# A minibinder against the delta subunit of ATP synthase

## The starting design and its interface

The starting design is a 79-residue minibinder with three helices, set against the delta subunit of mitochondrial ATP synthase from Saccharomycetales. All structures and binding outcomes here are computed predictions, not experimental measurements.

Target sequence: MDYNALSTIARSTAFVARRSLATEAPAASSALKLSFSLPFQTLYNDAEVSQVNIPAATGVMGVLVNHVPTVEELKPGVITIIENQGKSSTFFINGGFATVQPNSKLSITAIEAFPLDSFDSNEIKAQITEAQKDLTSQDQEVAAEASIKLELLQALESVAK

Starting design: DRARRRALEAIEYFAIALEELLFMKEEAFEEELEQIRERFRRVVEAFEAEGAEDEAEELRRFFDREVERVARRFERRLQ

Predicted complex (target, then binder):
């Protein structure tokens, strides 16, 4: 019930922005820095990358160095991380948030993320077929569960191959 | 109670994460399960650190049951 921590975080954000200006990190940052975190785990910690594609609720967006500051809610979908030496990593997430700061720092917090290539596209297709049968169930809970599951599976199918 | 609500939210999160393992390739299952186990351990440690021992024990019982269920179902898929 003490949310002074949230108020402190907001003041710390303003403080960080002032410190960023004091470090003279102008619009000409040379690198995009990615921090990508799950609950209790950090996948990327201020790592230099070339581009990150995020599944923003407003549409899929690519974040490059010197992207304008923004805050985006993420829908279930794919994060693609393109590193400077051509390596790319692709993760499926089930929601989250992304923040782009003026100093070309991108922060992503997701509830869960799995490497996209860990998923079996044939099993996903089989599960879609099964979930579609359950959509017409007379049991409202079964039909509702199938609807939620199908949305996730269809998002996975569109990107897994 | 706040700790109780957080425990129910954690149960929902881990149930979904474990169910998603059933959509994975055979060679990925154990590695991703281990990642989920590590996250779970940290969540339980957080409950213990705030003195919510009953919630921590409930979470452990839930998690052990769900891992066993998902692992058995994954093995049947492979047969």
């Amino acid at each position: 019930m003490d949310y002074n921590a949230l108020s402190t975080i907001a003041r710390s954000t303003a403080f960080v922005a002032r410190r960023s200006l004091a470090t003279e990190a102008p619009a000409a940052s040379s690198a995009l820095k990615l921090s990508f975190s799950l609950p209790f785990q950090t996948l990327y910690n201020d790592a230099e990358v070339s581009q990150v594609n995020i599944p923003a609720a407003t549409g899929v967006m690519g974040v490059l160095v010197n992207h304008v500051p923004t805050v985006e809610e993420l829908k279930p979908g794919v994060i693609t991380i393109i590193e400077n030496q051509g390596k790319s990593s692709t993760f499926f997430i089930n929601g989250g948030f992304a923040t782009v700061q003026p100093n070309s720092k991108l922060s992503i917090t997701a509830i869960e993320a799995f490497p996209l290539d860990s998923f079996d596209s044939n099993e996903i297709k089989a599960q879609i077929t099964e979930a579609q049968k359950d959509l017409t169930s007379q049991d409202q809970e079964v039909a509702a569960e199938a609807s939620i599951k199908l949305e996730l599976l269809q998002a996975l199918e569109s990107v897994a191959k | 109670d706040r700790a109780r609500r957080r425990a129910l939210e954690a149960i929902e999160y881990f149930a979904i994460a474990l169910e998603e393992l059933l959509f994975m390739k055979e060679e990925a299952f154990e590695e991703e399960l281990e990642q989920i186990r590590e996250r779970f351990r940290r969540v339980v440690e957080a409950f213990e650190a705030e003195g919510a021992e009953d919630e921590a024990e409930e979470l452990r019982r839930f998690f052990d049951r769900e891992v066993e269920r998902v692992a058995r179902r994954f093995e049947r898929r492979l047969q």

Along binder helix 1, Y13 meets target I111 and E112, E20 lies against target F114 and L152, and F23 sits among target F119, Q127, K149 and L153. The following loop, with binder M24 and K25, runs beside target D117 to D120. Helix 2 reaches from target S118 across F114 to F40 and Q41, while helix 3 places binder R77 at target D120 and E123.

Each step makes one or more substitutions in the template, meaning the best design so far. Substitutions always refer to the binder.

## The F114 surface and the acidic patch

Step 1 is R2Y/Y13W/E32V/R42L. Binder R2 has no lasting target contact, while Y13 packs and hydrogen bonds with target I111 and E112. Binder E32 lies on target F114 and P115 and hydrogen bonds to S118, and binder R42 rests on target F40 and bonds to its backbone. Predicted binding is about the same, so the template stays. The hydrogen bonds of the replaced residues disappear, but W13 touches target P39 and I111, V32 keeps target F114 and L42 keeps target F40. Binder R39 also gains a bond to the backbone of target A113. Gains and losses may cancel.

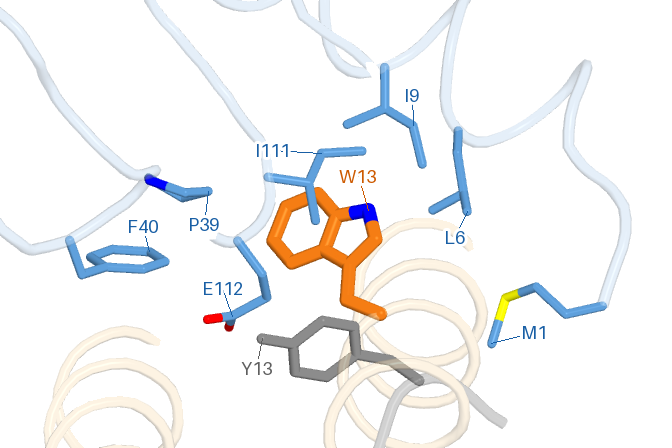
Y13W near target P39, F40, I111 and E112, with the old side chain in gray, the new one in orange and target residues in blue. Throughout, dashed lines are the polar contacts of just the one model drawn; the description keeps to bonds found in a majority of the models.

Step 2, I36K, replaces a helix 2 isoleucine that rests against target F114. The variant is expected to be a much weaker binder. It cannot be placed reliably on the target, so its contacts are unknown. A likely cause is the cost of burying lysine's charge where a compact hydrocarbon covered the aromatic ring.

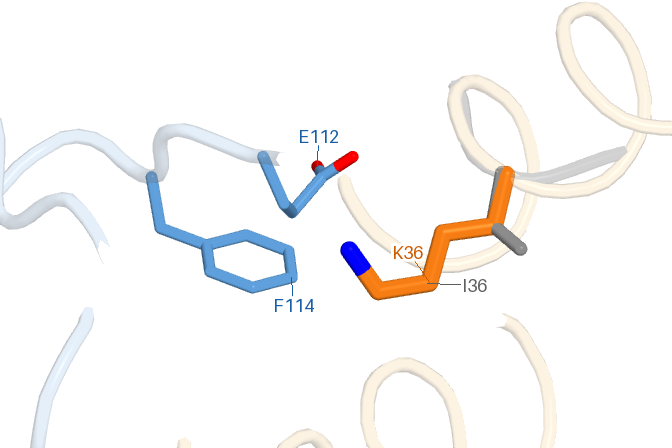
I36K, overlaid on the template's pose, beside target E112 and F114.

Step 3, R77V, changes the helix 3 arginine that forms salt bridges with target D120 and E123. This is predicted to impair binding. Valine makes no lasting target contact, and binder E32 slips off target F114. Binder R73 picks up a salt bridge to target E123, apparently without making up the loss. The acidic patch seems to suit a long, positive side chain at position 77.

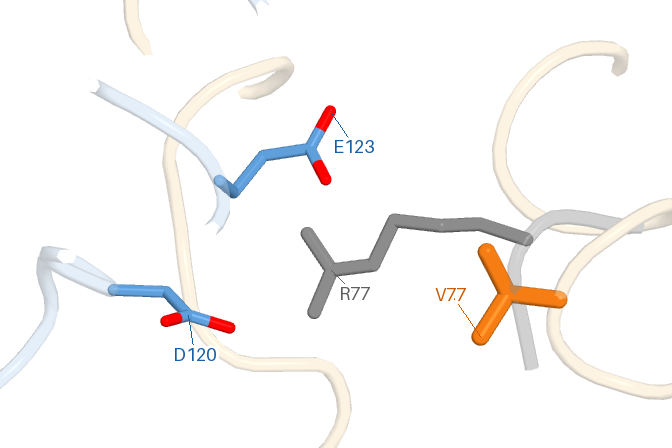
R77V opposite target D120 and E123.

Step 4 is I16H/E32F/I36W/R77K. In the template, I16 grazes target N94, E32 and I36 both lie on target F114, and R77 pairs with the acidic patch. The combination is expected to be a weaker binder. H16 only brushes target E112, both new aromatic rings on helix 2 contact target F114, and K77 touches target E123 without the salt bridges. Losing those bridges would fit step 3, although crowding around target F114 could also contribute.

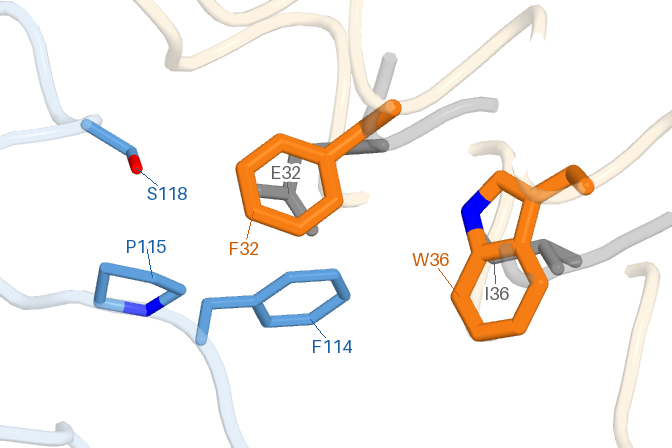
E32F and I36W with target F114, P115 and S118.

## The target's F40 region, the binder loop and the N-terminus

Step 5, R42K, swaps the arginine that lies on target F40 and hydrogen bonds to its backbone. The prediction is essentially unchanged, and the template is kept. Lysine holds no steady contact with the target, which suggests that the arginine's interactions at this edge add little.

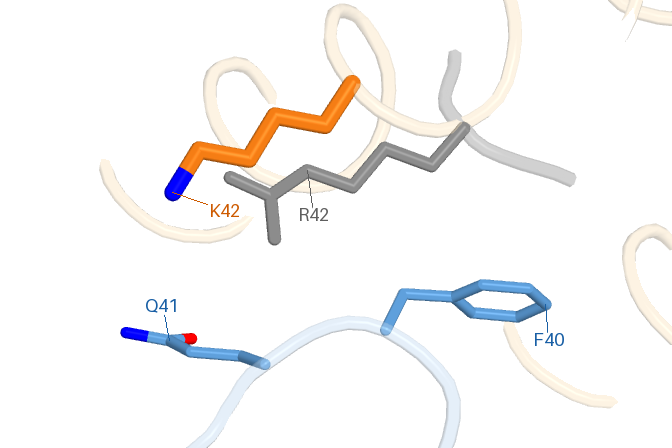
R42K next to target F40 and Q41.

Step 6, M24H, alters the loop methionine nestled against target F114, S118 and F119. It is predicted to impair binding severely. No dependable bound arrangement emerges. Methionine is flexible and nonpolar, and a rigid, polar imidazole probably fits poorly beside the target's phenylalanines.

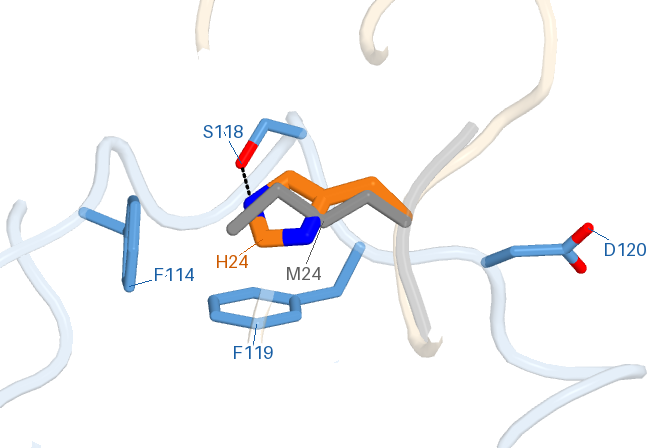
M24H among target F114, S118, F119 and D120.

Step 7, R2K, falls at the start of helix 1, where the arginine has no stable partner on the target. Expected binding stays level, and the substitution is not carried forward. Lysine finds no partner either, as suits a conservative change outside the interface.

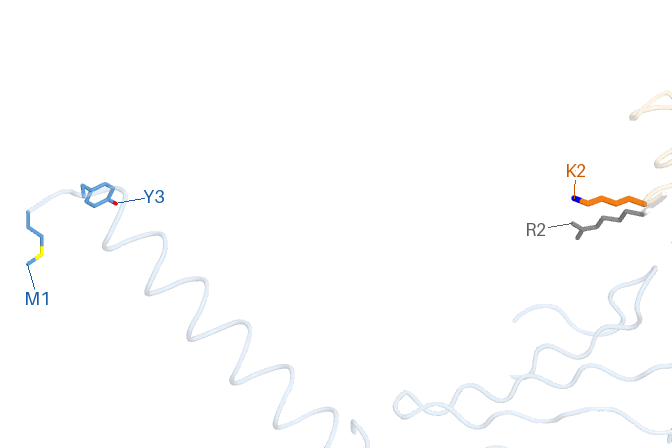
R2K shown with target M1 and Y3.

Step 8 is E20D/E32D/R39L/A46G. Both binder glutamates lie against target F114, R39 hydrogen bonds to target Q41, and A46 just reaches target F40. The result is expected to be a far weaker binder. There is no trustworthy pose from which to read contacts. Aspartate offers less hydrocarbon than glutamate and may bring charge closer to the target ring, while glycine can destabilize a helix, but these effects cannot be separated here.

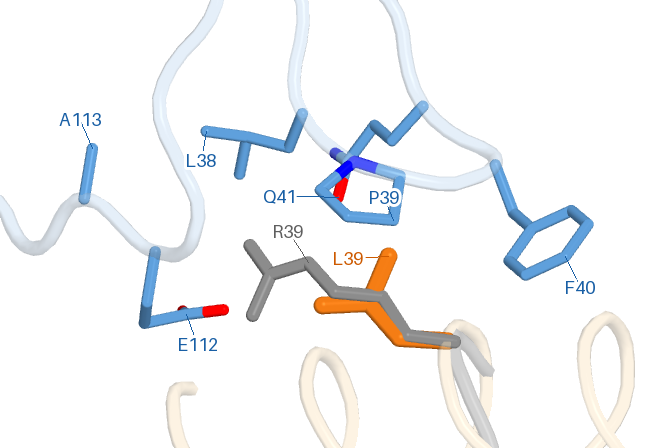
R39L, overlaid on the template's pose, near target F40, Q41, E112 and A113.

Step 9, R39G, removes only the side chain that hydrogen bonds to target Q41. Predicted binding hardly moves, and the template remains. Glycine merely skims target F40, so the bond appears dispensable. This makes the loss of arginine an unlikely explanation for step 8, though leucine could have a cost of its own.

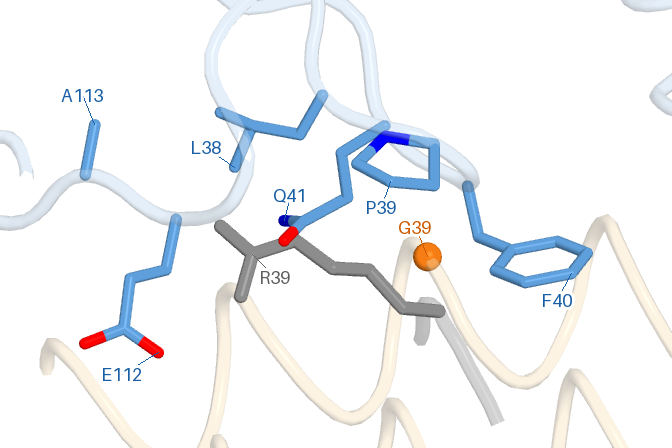
R39G near target P39, F40, Q41 and E112.

## Helix 1 and the turn into helix 2

Step 10, Y13V, replaces the tyrosine that lies across target I111 and E112, hydrogen bonding to the I111 backbone and to E112. It is predicted to improve binding greatly, and the variant becomes the template. V13 now packs against target P39 and F40. Binder A10 gains contact with target F40 and binder A17 with target E112, while binder E32 leaves target P115. The smaller side chain probably lets helix 1 settle closer, which seems worth more than the tyrosine's hydrogen bonds. The bulky tryptophan of step 1 would not have made that room.

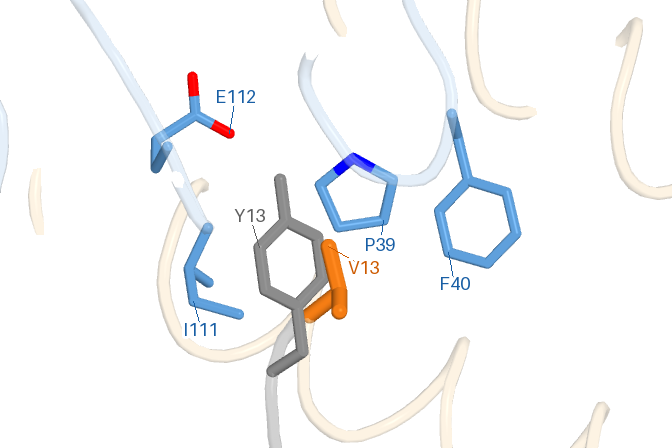
Y13V with target P39, F40, I111 and E112.

Step 11 is A17S/E20M/M24V/E48L. Binder A17 touches target E112, E20 touches target F114 and L152, M24 sits against target F114, S118 and F119, and binder E48 has no regular contact. Together the substitutions are predicted to impair binding. S17 adds a hydrogen bond to target E112, M20 spreads over target F92, E112, F114 and F119, binder V24 keeps methionine's partners, and L48 stays free. Target F114 gains binder L21 but loses binder I36. The contacts alone do not explain the decline, although the altered packing around target F114 may fit less well.

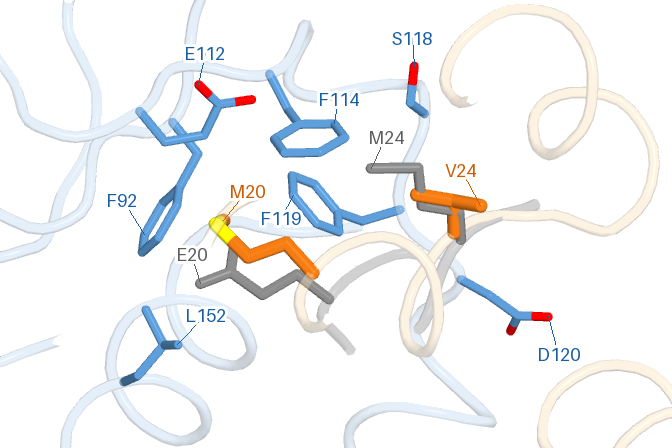
M24V and E20M with target F92, E112, F114, F119 and L152.

Step 12, I16S, changes an isoleucine that leans on target I111 in the current template. The variant is expected to bind about equally well and is not adopted. Serine makes no lasting contact, and binder K25 no longer packs against target S118. The hydrophobic contact at position 16 seems to be a minor one.

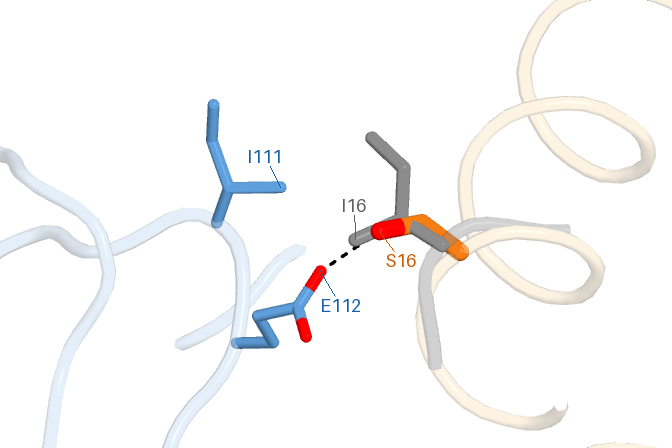
I16S beside target I111 and E112.

Step 13, A28L, enlarges the alanine at the start of helix 2, which sits against target S118. A much weaker binder is expected. Leucine still touches that serine, but binder E32 loses its hydrogen bond to it, and both E32 and I36 come away from target F114. The extra bulk probably acts as a wedge that lifts helix 2.

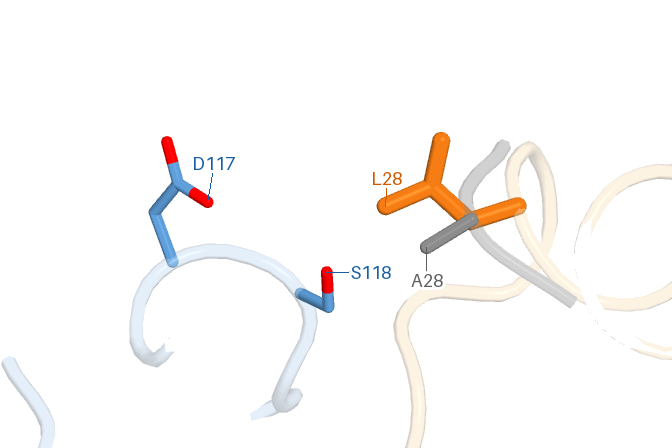
A28L next to target D117 and S118.

Step 14, M24F, puts an aromatic ring in place of the methionine against target F114, S118 and F119. This is predicted to impair binding. Phenylalanine reaches the same residues, but the hydrogen bond from binder E32 to target S118 is lost. Taken with the histidine and valine variants, this suggests that the site needs methionine's adaptable shape as well as its nonpolar character.

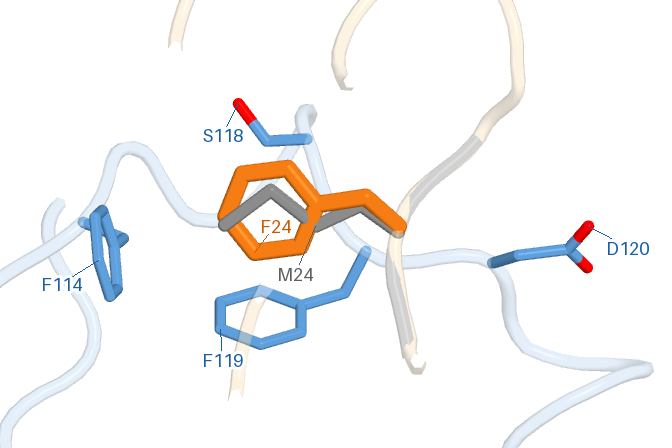
M24F among target F114, S118, F119 and D120.

Step 15 is V13F/A17Y/K25Y/E32L. Binder V13 rests on target P39 and F40, and binder A17 on target E112. Binder K25 lies along target S118 to D120 and hydrogen bonds to the backbones of D117 and S118, while binder E32 contacts target F114 and S118. The set is predicted to impair binding heavily. No reliable complex is obtained. Large rings at positions 13 and 17 could undo the close approach of helix 1, and tyrosine could disturb the loop, but no single substitution can be blamed.

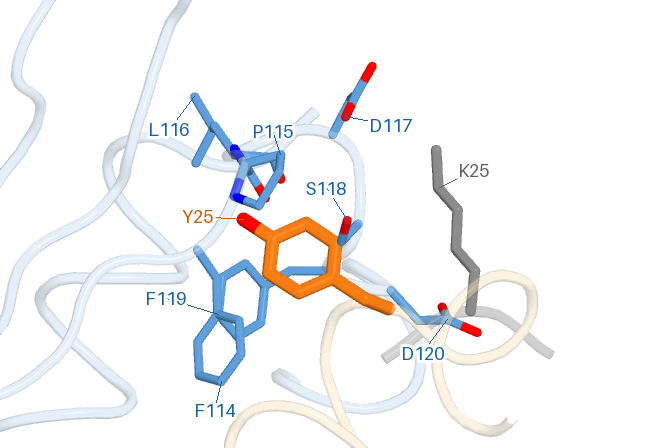
K25Y, overlaid on the template's pose, along target D117, S118, F119 and D120.

Step 16 is A17S alone, at the alanine that touches target E112. The variant is expected to be a stronger binder and becomes the template. Serine keeps the contact and adds a hydrogen bond to that glutamate, and binder L21 comes onto target F114. A small hydroxyl-bearing side chain can apparently satisfy the carboxylate without pushing the helix away. The decline in step 11 therefore probably comes from the accompanying substitutions.

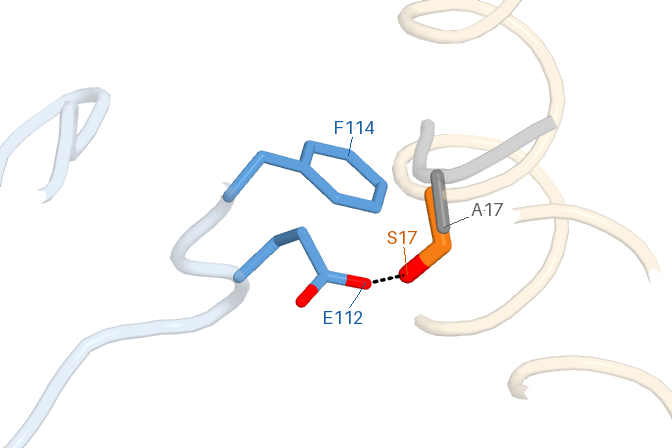
A17S with target E112 and F114.

Step 17 is E9F/F23L/E31R/Q35D. Binder E9, E31 and Q35 have no persistent target contacts in this template. Binder F23 sits among target F119, Q127, K149 and L153, with a backbone hydrogen bond to D120. The combination is predicted to improve binding and is carried forward. F9 covers target P39 and F40. Binder L23 trades target K149 for I124 and keeps the other contacts, R31 hydrogen bonds to target S118, and binder D35 stays unengaged. Added hydrophobic cover, a better fit at position 23 and the new bond are all plausible contributors, but none is tested alone.

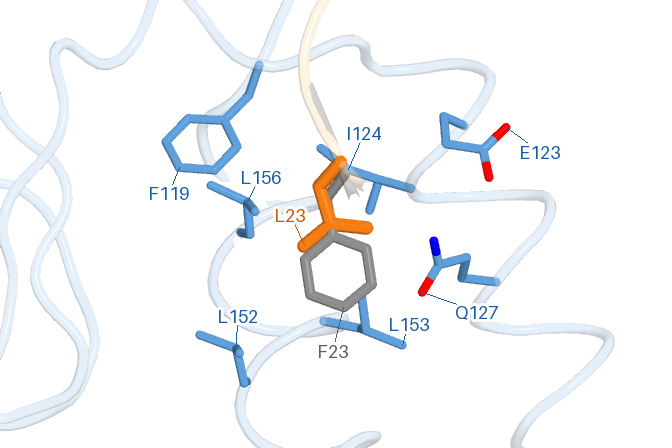
F23L among target F119, I124, Q127 and L153.

## The whole interface

The best design is the product of step 17, carrying E9F/Y13V/A17S/F23L/E31R/Q35D. It is expected to be a much stronger binder than the starting design, and its interface is modelled with confidence.

Final design: DRARRRALFAIEVFAISLEELLLMKEEAFERELEDIRERFRRVVEAFEAEGAEDEAEELRRFFDREVERVARRFERRLQ

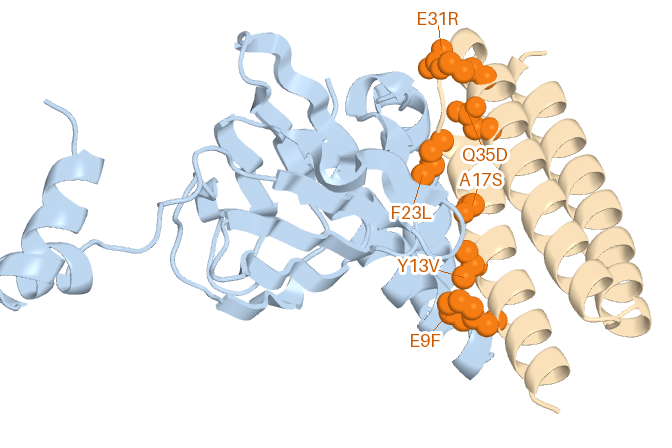
The final complex, with the target in pale blue, the binder in pale orange and side chains that differ from the start as orange spheres.

The predictions favor a helix 1 that lies close to the target, with a small hydrophobic valine at binder position 13 against target P39 and F40, and a serine at binder position 17 bonding to target E112. Phenylalanine at 9, leucine at 23, arginine at 31 and aspartate at 35 are supported only as a group.

Around target F114, S118 and F119, they favor flexible, nonpolar methionine at binder position 24, small alanine at 28 and hydrophobic isoleucine at 36. The best design also retains binder E20, K25 and E32 there, though none is varied alone. Target D120 and E123 are best met by arginine at binder position 77. Binder positions 2, 16, 39 and 42 tolerate the single substitutions tried.

The predictions argue against a charge at binder position 36, a ring at 24, added bulk at 28 and loss of the salt bridges at 77. Large aromatic side chains at 13, and possibly at 17, are also best avoided.